Substitutions in a nanobody against a Phytophthora ARS-binding protein domain

The target is the ARS-binding protein 1 N-terminal domain-containing protein from Phytophthora, possibly just one domain of it. The site consists of helical surfaces and a short loop. The binder is a 124-residue nanobody whose three binding loops are called CDR1, CDR2 and CDR3. All structures and outcomes here are computed, and none is measured.

Target sequence: MGRWLTIENKRELIDKSAAEPGMTHSELARWSKRAFRLRKAPARNTVSDILKNASTIKKPEYGEGKRRKPLKERRLP

Starting nanobody: QVQLQESGGGLVQAGGSLRLSCTVSGRLDGYDTLGWFRQAAGKGREFVAAMTVGYGSAYHTDSVKGRFTISKDSAKNTMYLQMNSLKPEDTAVYYCAHAGYPPGNVDDSDYVNWGQGTQVTVSS

Computed backbone of the complex, before any changes:
Amino acid sequence: MGRWLTIENKRELIDKSAAEPGMTHSELARWSKRAFRLRKAPARNTVSDILKNASTIKKPEYGEGKRRKPLKERRLP
Amino acid sequence: QVQLQESGGGLVQAGGSLRLSCTVSGRLDGYDTLGWFRQAAGKGREFVAAMTVGYGSAYHTDSVKGRFTISKDSAKNTMYLQMNSLKPEDTAVYYCAHAGYPPGNVDDSDYVNWGQGTQVTVSS
Repeated sequence: MGRWLTIENKRELIDKSAAEPGMTHSELARWSKRAFRLRKAPARNTVSDILKNASTIKKPEYGEGKRRKPLKERRLP
Repeated sequence: QVQLQESGGGLVQAGGSLRLSCTVSGRLDGYDTLGWFRQAAGKGREFVAAMTVGYGSAYHTDSVKGRFTISKDSAKNTMYLQMNSLKPEDTAVYYCAHAGYPPGNVDDSDYVNWGQGTQVTVSS
């Protein structure tokens, strides 16, 4: 049950931070534990890294390269 | 690249009002954050207010809450700080600043682009 932040969790975290600019990264970490039903709150630095990478994470194609791609698209038709 | 230019500073009596402007050039997306900081003579730079570009959500430090209001005019690519009920302790150089993501942390280390500053002096 060591649940880790999914891509969707990261996107929700980014949206939460943008909607509530007064929340610190530590507060966002505690919110994330409850919101995503994690066993432990993510580290403050994990939240900071996600936010620093917001424009990349929010792109629709984010994570496709880290998941299996069709061989036809990458190697052979 | 993002460039920032403040204007609207000046001398005002205590209890008075000023509106600062920050004209932004360059491209911003919805997760960019614009903020106001101030630095009094001999002191460190302190956070005043910030807003996210896409959400328009704002946060003000406690000492200015109820007196200062950050806002933007997207058509003019300009951010504002409306300062009411000014006090002598509001005397400072005011800077607009830009971060490429929501900082969540109000210190200046996450802001990467800065204006040159505009002086606000509040006489008692």

Numbering runs sequentially along each chain, not by an antibody scheme. Initially, the binder's CDR1 reaches target I14, A54 and K58 through Y31. CDR2 covers target D15, A18, A19, P21 and G22, while CDR3 meets target S17, A18, H25, L51 and K52. Each mutant is built on and compared with the baseline, the best design so far.

Changing N to R at position 105, in CDR3, makes predicted binding about the same. The asparagine has no stable contact. Arginine lies against target G22 and T24, hydrogen-bonds to the G22 backbone and forms a salt bridge with E27. The cost of taking charged groups out of water may offset these gains. The baseline stays.

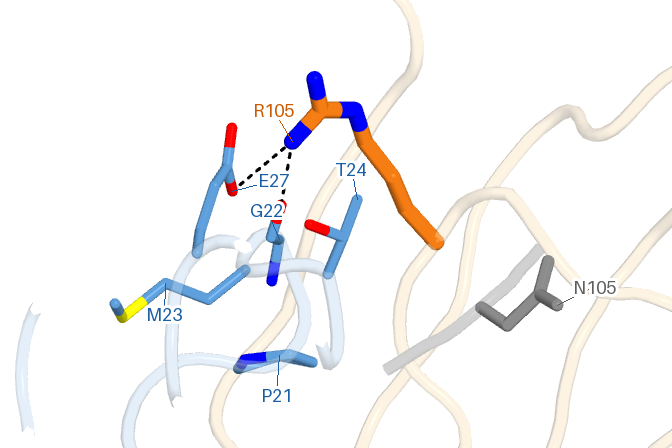
N to R at position 105 near target G22, T24 and E27, with the old side chain gray, the new one orange and target residues blue. The close-ups each come from a single predicted structure, whose polar contacts are dashed; the text follows the consensus of the predictions, so the two can differ.

With Y to W at position 101, in CDR3, the binder is expected to bind far less tightly. Tyrosine rests against target L51 and K52, whose hydrocarbon portions suit an aromatic ring. With tryptophan, the binder cannot be placed reliably, perhaps because the double ring is too bulky. Tyrosine stays.

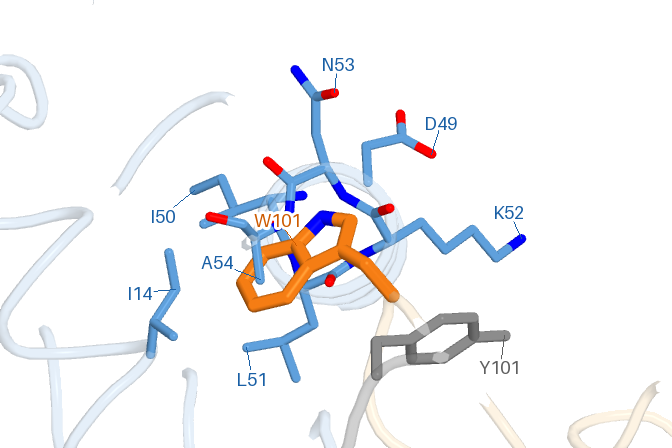
Y to W at position 101, overlaid on the earlier pose near target L51 and K52.

For T to V at position 52, in CDR2, predicted binding moves upward. Threonine touches target A18 and hydrogen-bonds to its backbone. Valine, similar in size but nonpolar, contacts both A18 and P21, a patch that plausibly prefers a methyl to a hydroxyl. Binder S57 switches its hydrogen bond from the target's A19 backbone to that of A18, and binder D29 gains one to target S55. This mutant becomes the baseline.

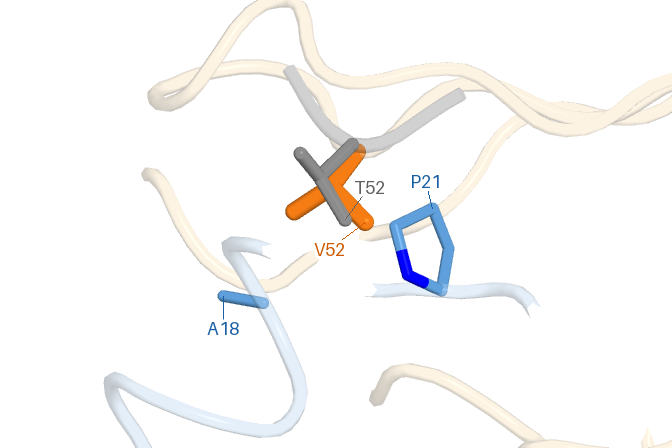
T to V at position 52, beside target A18 and P21.

Substituting D to E at position 110, in CDR3, brings essentially no predicted change from the baseline. Aspartate has no lasting contact, whereas the longer glutamate forms a salt bridge with target R44. Surface charge pairs often add little, since water already satisfies both partners. The substitution is set aside.

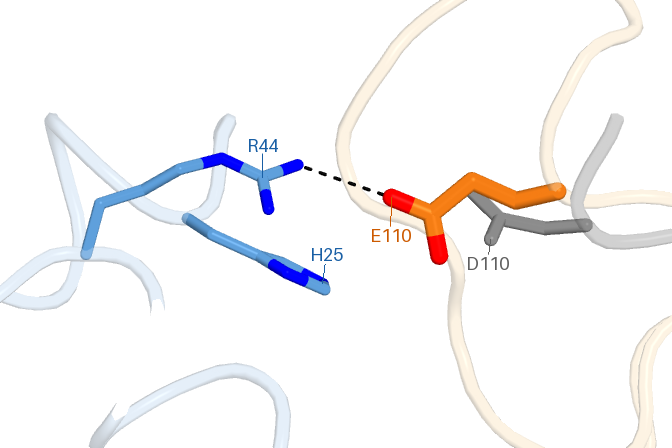
D to E at position 110, with target H25 and R44.

Combining N to R at position 105, V to G at position 106 and D to E at position 110 makes predicted binding stronger. Binder R105 again engages target G22, T24 and E27, and binder E110 pairs with target R44. Position 106 has no regular contact before or after. Glycine might help CDR3 accommodate the other substitutions, each neutral alone, but it is never tested separately. All three enter the baseline.

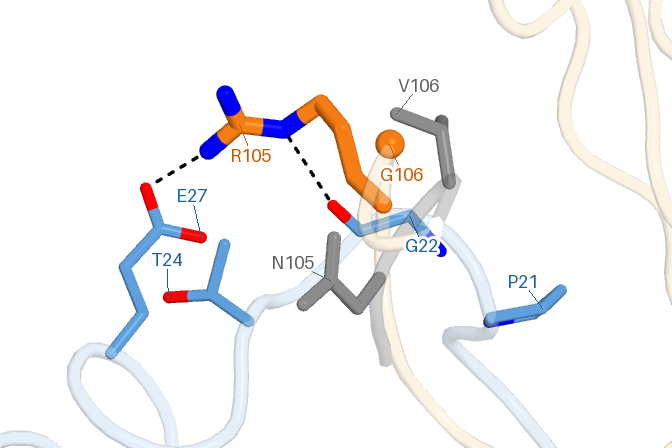
N to R at position 105 and V to G at position 106, with target G22, T24 and E27.

With D to P at position 108, in CDR3, the binder is expected to bind less tightly. Neither residue holds a contact with the target. Elsewhere, binder Y31 gains a hydrogen bond to target D15, and binder D29 loses its bond to target S55. Proline may constrain the loop unfavorably, though the contacts do not settle this. Aspartate stays.

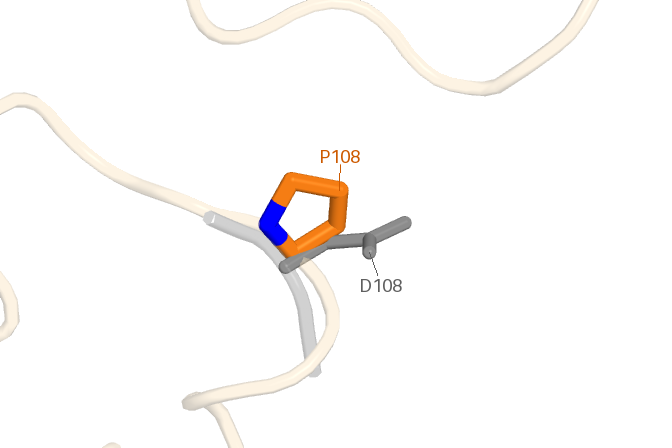
D to P at position 108, with the old binder overlaid on the new pose and no target residue close enough to draw.

For G to I at position 30, in CDR1, the predicted direction of binding is upward. Neither residue engages the target consistently, so contacts do not explain the gain. Replacing flexible glycine could steady the loop. Isoleucine joins the baseline.

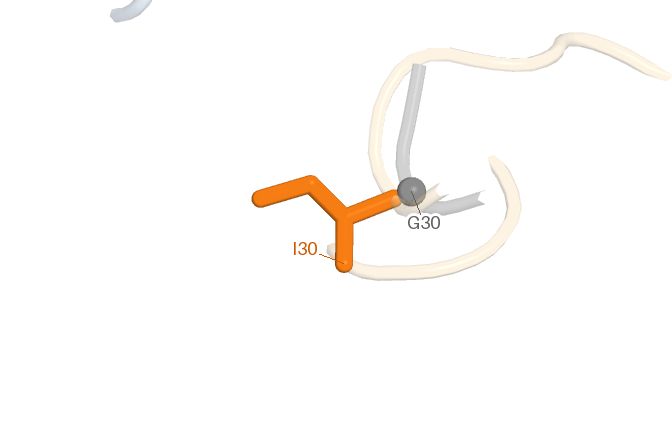
G to I at position 30, with no target residue close enough to draw.

Repeating Y to W at position 101 on this baseline is a large predicted regression. Tyrosine here contacts target H25 as well as L51 and K52, and tryptophan again leaves no dependable model of the complex. The intervening substitutions do not appear to make room for it, and it is dropped.

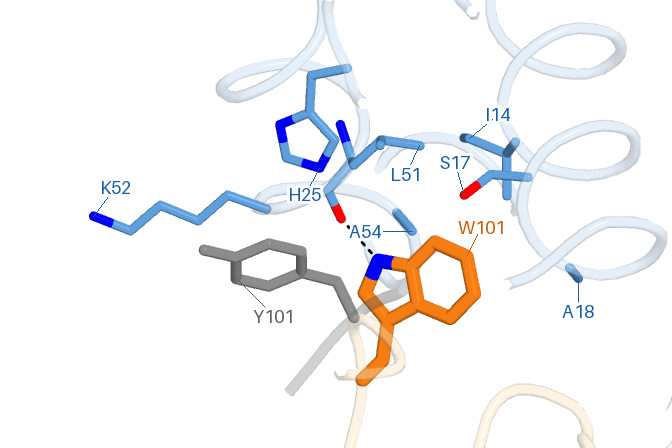
Y to W at position 101, with target H25, L51 and K52.

Changing Y to V at position 55, in CDR2, makes little difference to predicted binding. Tyrosine hydrogen-bonds to target D15 and covers A18 and A19, while valine keeps only the A18 contact. Binder D29 also loses its bond to target S55, and binder P102 its contact with target A18. These interactions seem dispensable here, but with no gain the baseline stays.

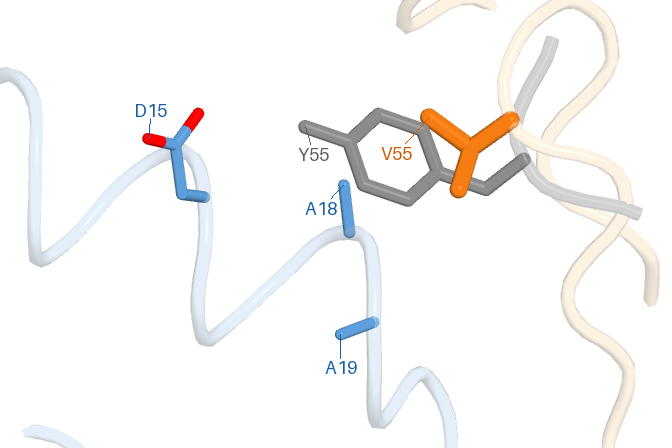
Y to V at position 55, with target D15, A18 and A19.

With P to N at position 103, G to L at position 104 and R to H at position 105, the binder is expected to bind far less tightly. Binder P103 has a backbone hydrogen bond to target H25, which asparagine only grazes. Leucine leans on target P21, where glycine skims the surface. Histidine keeps arginine's contact with target T24 but loses its links to P21, G22 and E27. Binder V52, Y101 and P102 also lose contacts. This stretch of CDR3 probably fits less well, though no single substitution can be blamed. None is kept.

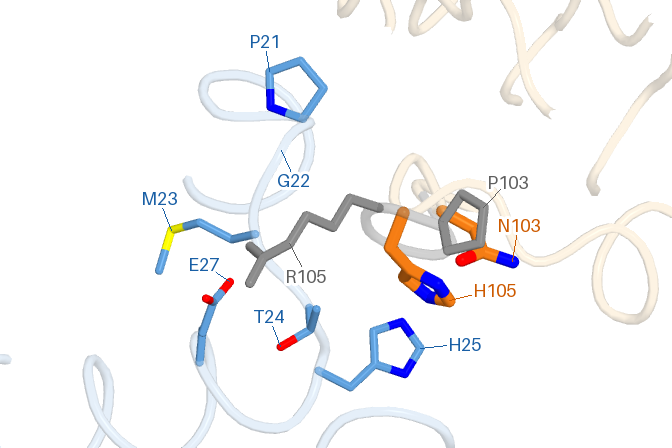
R to H at position 105 and P to N at position 103, along target P21 to H25 and E27.

For P to Y at position 103, predicted binding moves sharply downward. Tyrosine lies against target H25, but the backbone hydrogen bonds to H25 from binder positions 102 and 103 disappear. Binder Y101 loses touch with target H25, and binder Y31 with target A18. Proline's rigid ring likely shapes the loop for these contacts, so it stays.

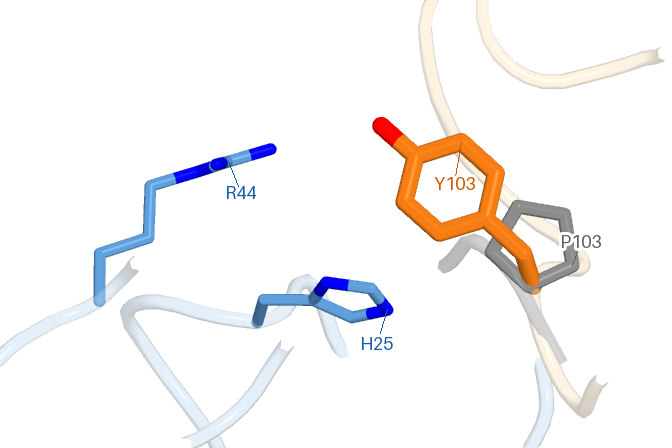
P to Y at position 103, with target H25 and R44.

Pairing Y to D at position 31 with Y to H at position 101 is a large predicted regression from the baseline. Binder Y31 spans target I14, A18, A54 and K58, whereas aspartate offers only a salt bridge to K58. Histidine keeps target L51 and K52 but loses H25. Backbone hydrogen bonds shift along CDR3, and binder D29 releases target S55. Lost nonpolar coverage is a plausible cause, though the two effects cannot be separated. Both tyrosines stay.

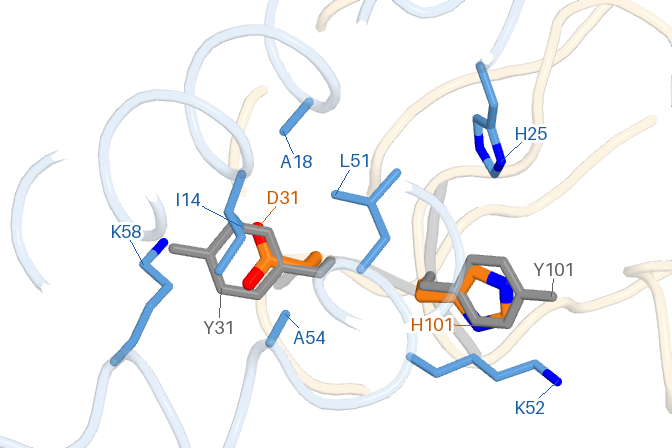
Y to D at position 31 and Y to H at position 101, with target I14, A54, K58, L51 and K52.

Changing Y to I at position 31 makes predicted binding weaker. Isoleucine keeps none of tyrosine's contacts. Binder D29 and Y55 lose their hydrogen bonds to the target, and binder P102 leaves target S17. Being nonpolar seems insufficient here without the reach and flat face of the ring. The baseline stays.

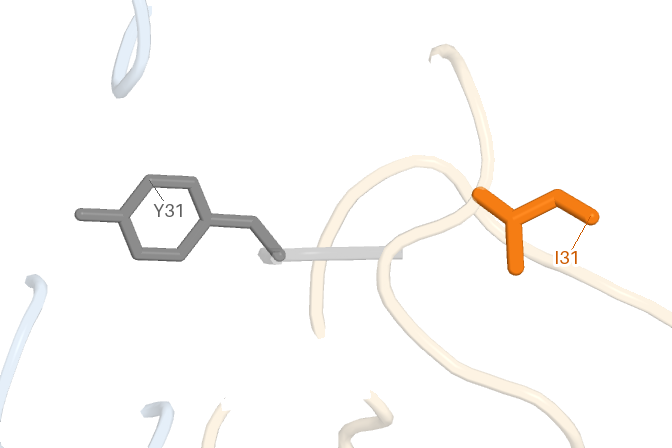
Y to I at position 31, with the old binder overlaid on the new pose and no target residue close enough to draw.

With D to P at position 29, P to E at position 103 and G to S at position 104, the binder is expected to bind far less tightly. Proline forfeits aspartate's hydrogen bond to target S55. Glutamate contacts target H25 and forms a salt bridge with R44, but lacks the backbone bond to H25, and serine only brushes target T24. Binder V52, Y101 and R105 also lose contacts. The result fits a need for proline at 103 without isolating it. The mutant is discarded.

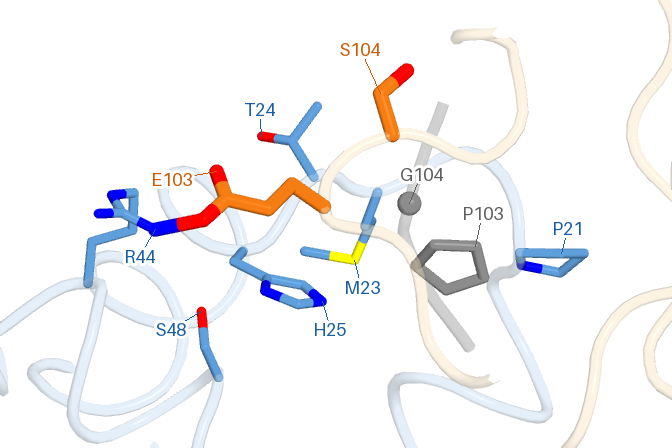
P to E at position 103 and G to S at position 104, with target T24, H25 and R44.

For D to S at position 29 together with D to S at position 32, both in CDR1, predicted binding moves upward. Binder S29 only skims target S55, giving up aspartate's hydrogen bond, and position 32 has no stable contact either way. Binder Y31 trades target A18 for S55, and binder Y101 leaves target H25. The backbone bond to H25 passes from binder P103 to G104, and binder R105 gains one to target M23. Removing negative charge may let the loops settle better, but neither serine is tested alone. Both enter the baseline.

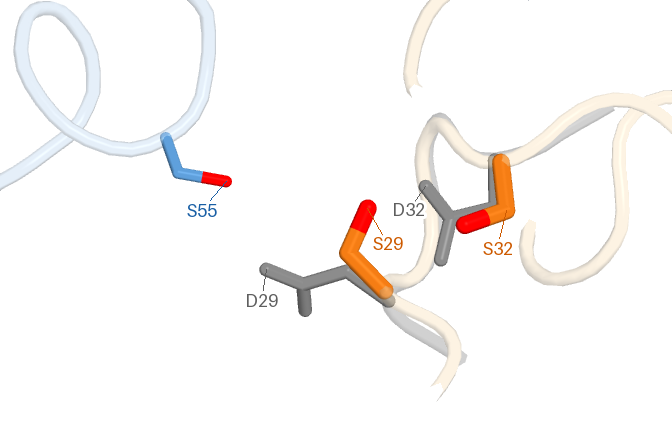
D to S at positions 29 and 32, with target S55.

Combining Y to N at position 55, Y to L at position 101 and R to P at position 105 is a large predicted regression. The original side chains engage target D15 and A18, L51 and K52, and the stretch from G22 to E27, respectively. The mutant has no trustworthy placement, so its contacts cannot be read. Proline lacks arginine's charge and backbone NH, and both aromatic rings are gone, so several causes are possible. The baseline stays.

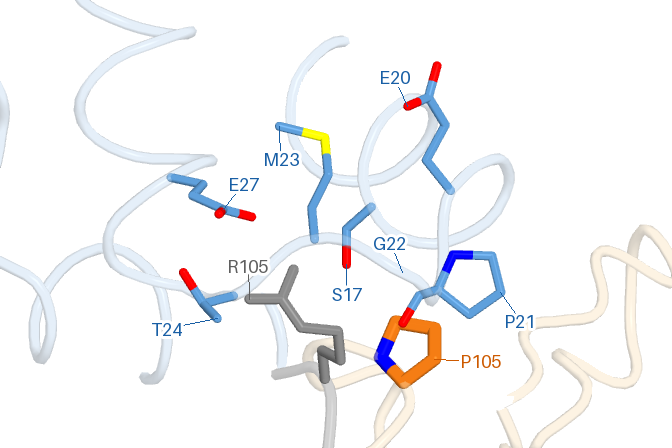
R to P at position 105, overlaid on the earlier pose near target G22, M23, T24 and E27.

The best design overall carries S29, I30, S32, V52, R105, G106 and E110. It is predicted to bind far better than the starting nanobody, with a confidently modelled interface.

Final nanobody: QVQLQESGGGLVQAGGSLRLSCTVSGRLSIYSTLGWFRQAAGKGREFVAAMVVGYGSAYHTDSVKGRFTISKDSAKNTMYLQMNSLKPEDTAVYYCAHAGYPPGRGDDSEYVNWGQGTQVTVSS

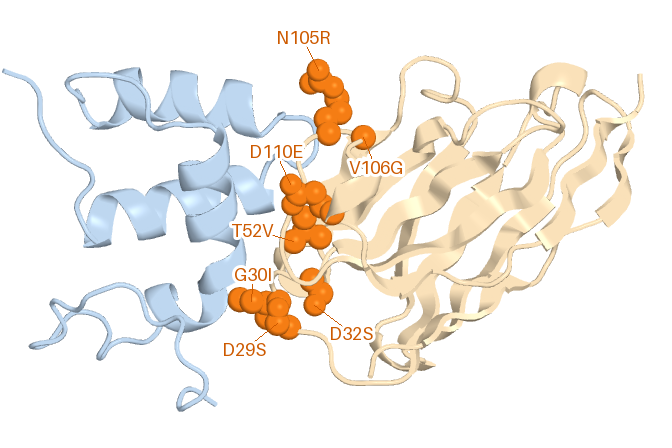
The final complex, with the target pale blue, the binder pale orange and side chains that differ from the start as orange spheres.

Against this target, the predictions favor tyrosine at binder position 31, across target I14, A54, S55 and K58, and at 101, against target L51 and K52. They favor a small nonpolar side chain at binder position 52, facing target A18 and P21, supported by binder S57 and Y59, while 55 tolerates valine. In CDR3, they favor keeping P102, P103 and G104, where the backbone hydrogen-bonds to target H25. Arginine at 105 reaches the target's loop and E27, but shows a benefit only alongside G106 and E110. In CDR1, isoleucine at 30 and the pair of serines at 29 and 32 help despite little direct contact.

The predictions argue against tryptophan at 101, proline at 108, and replacing Y31 or P103. They also caution against trusting a new salt bridge by itself, especially one gained at the expense of aromatic packing or backbone hydrogen bonds.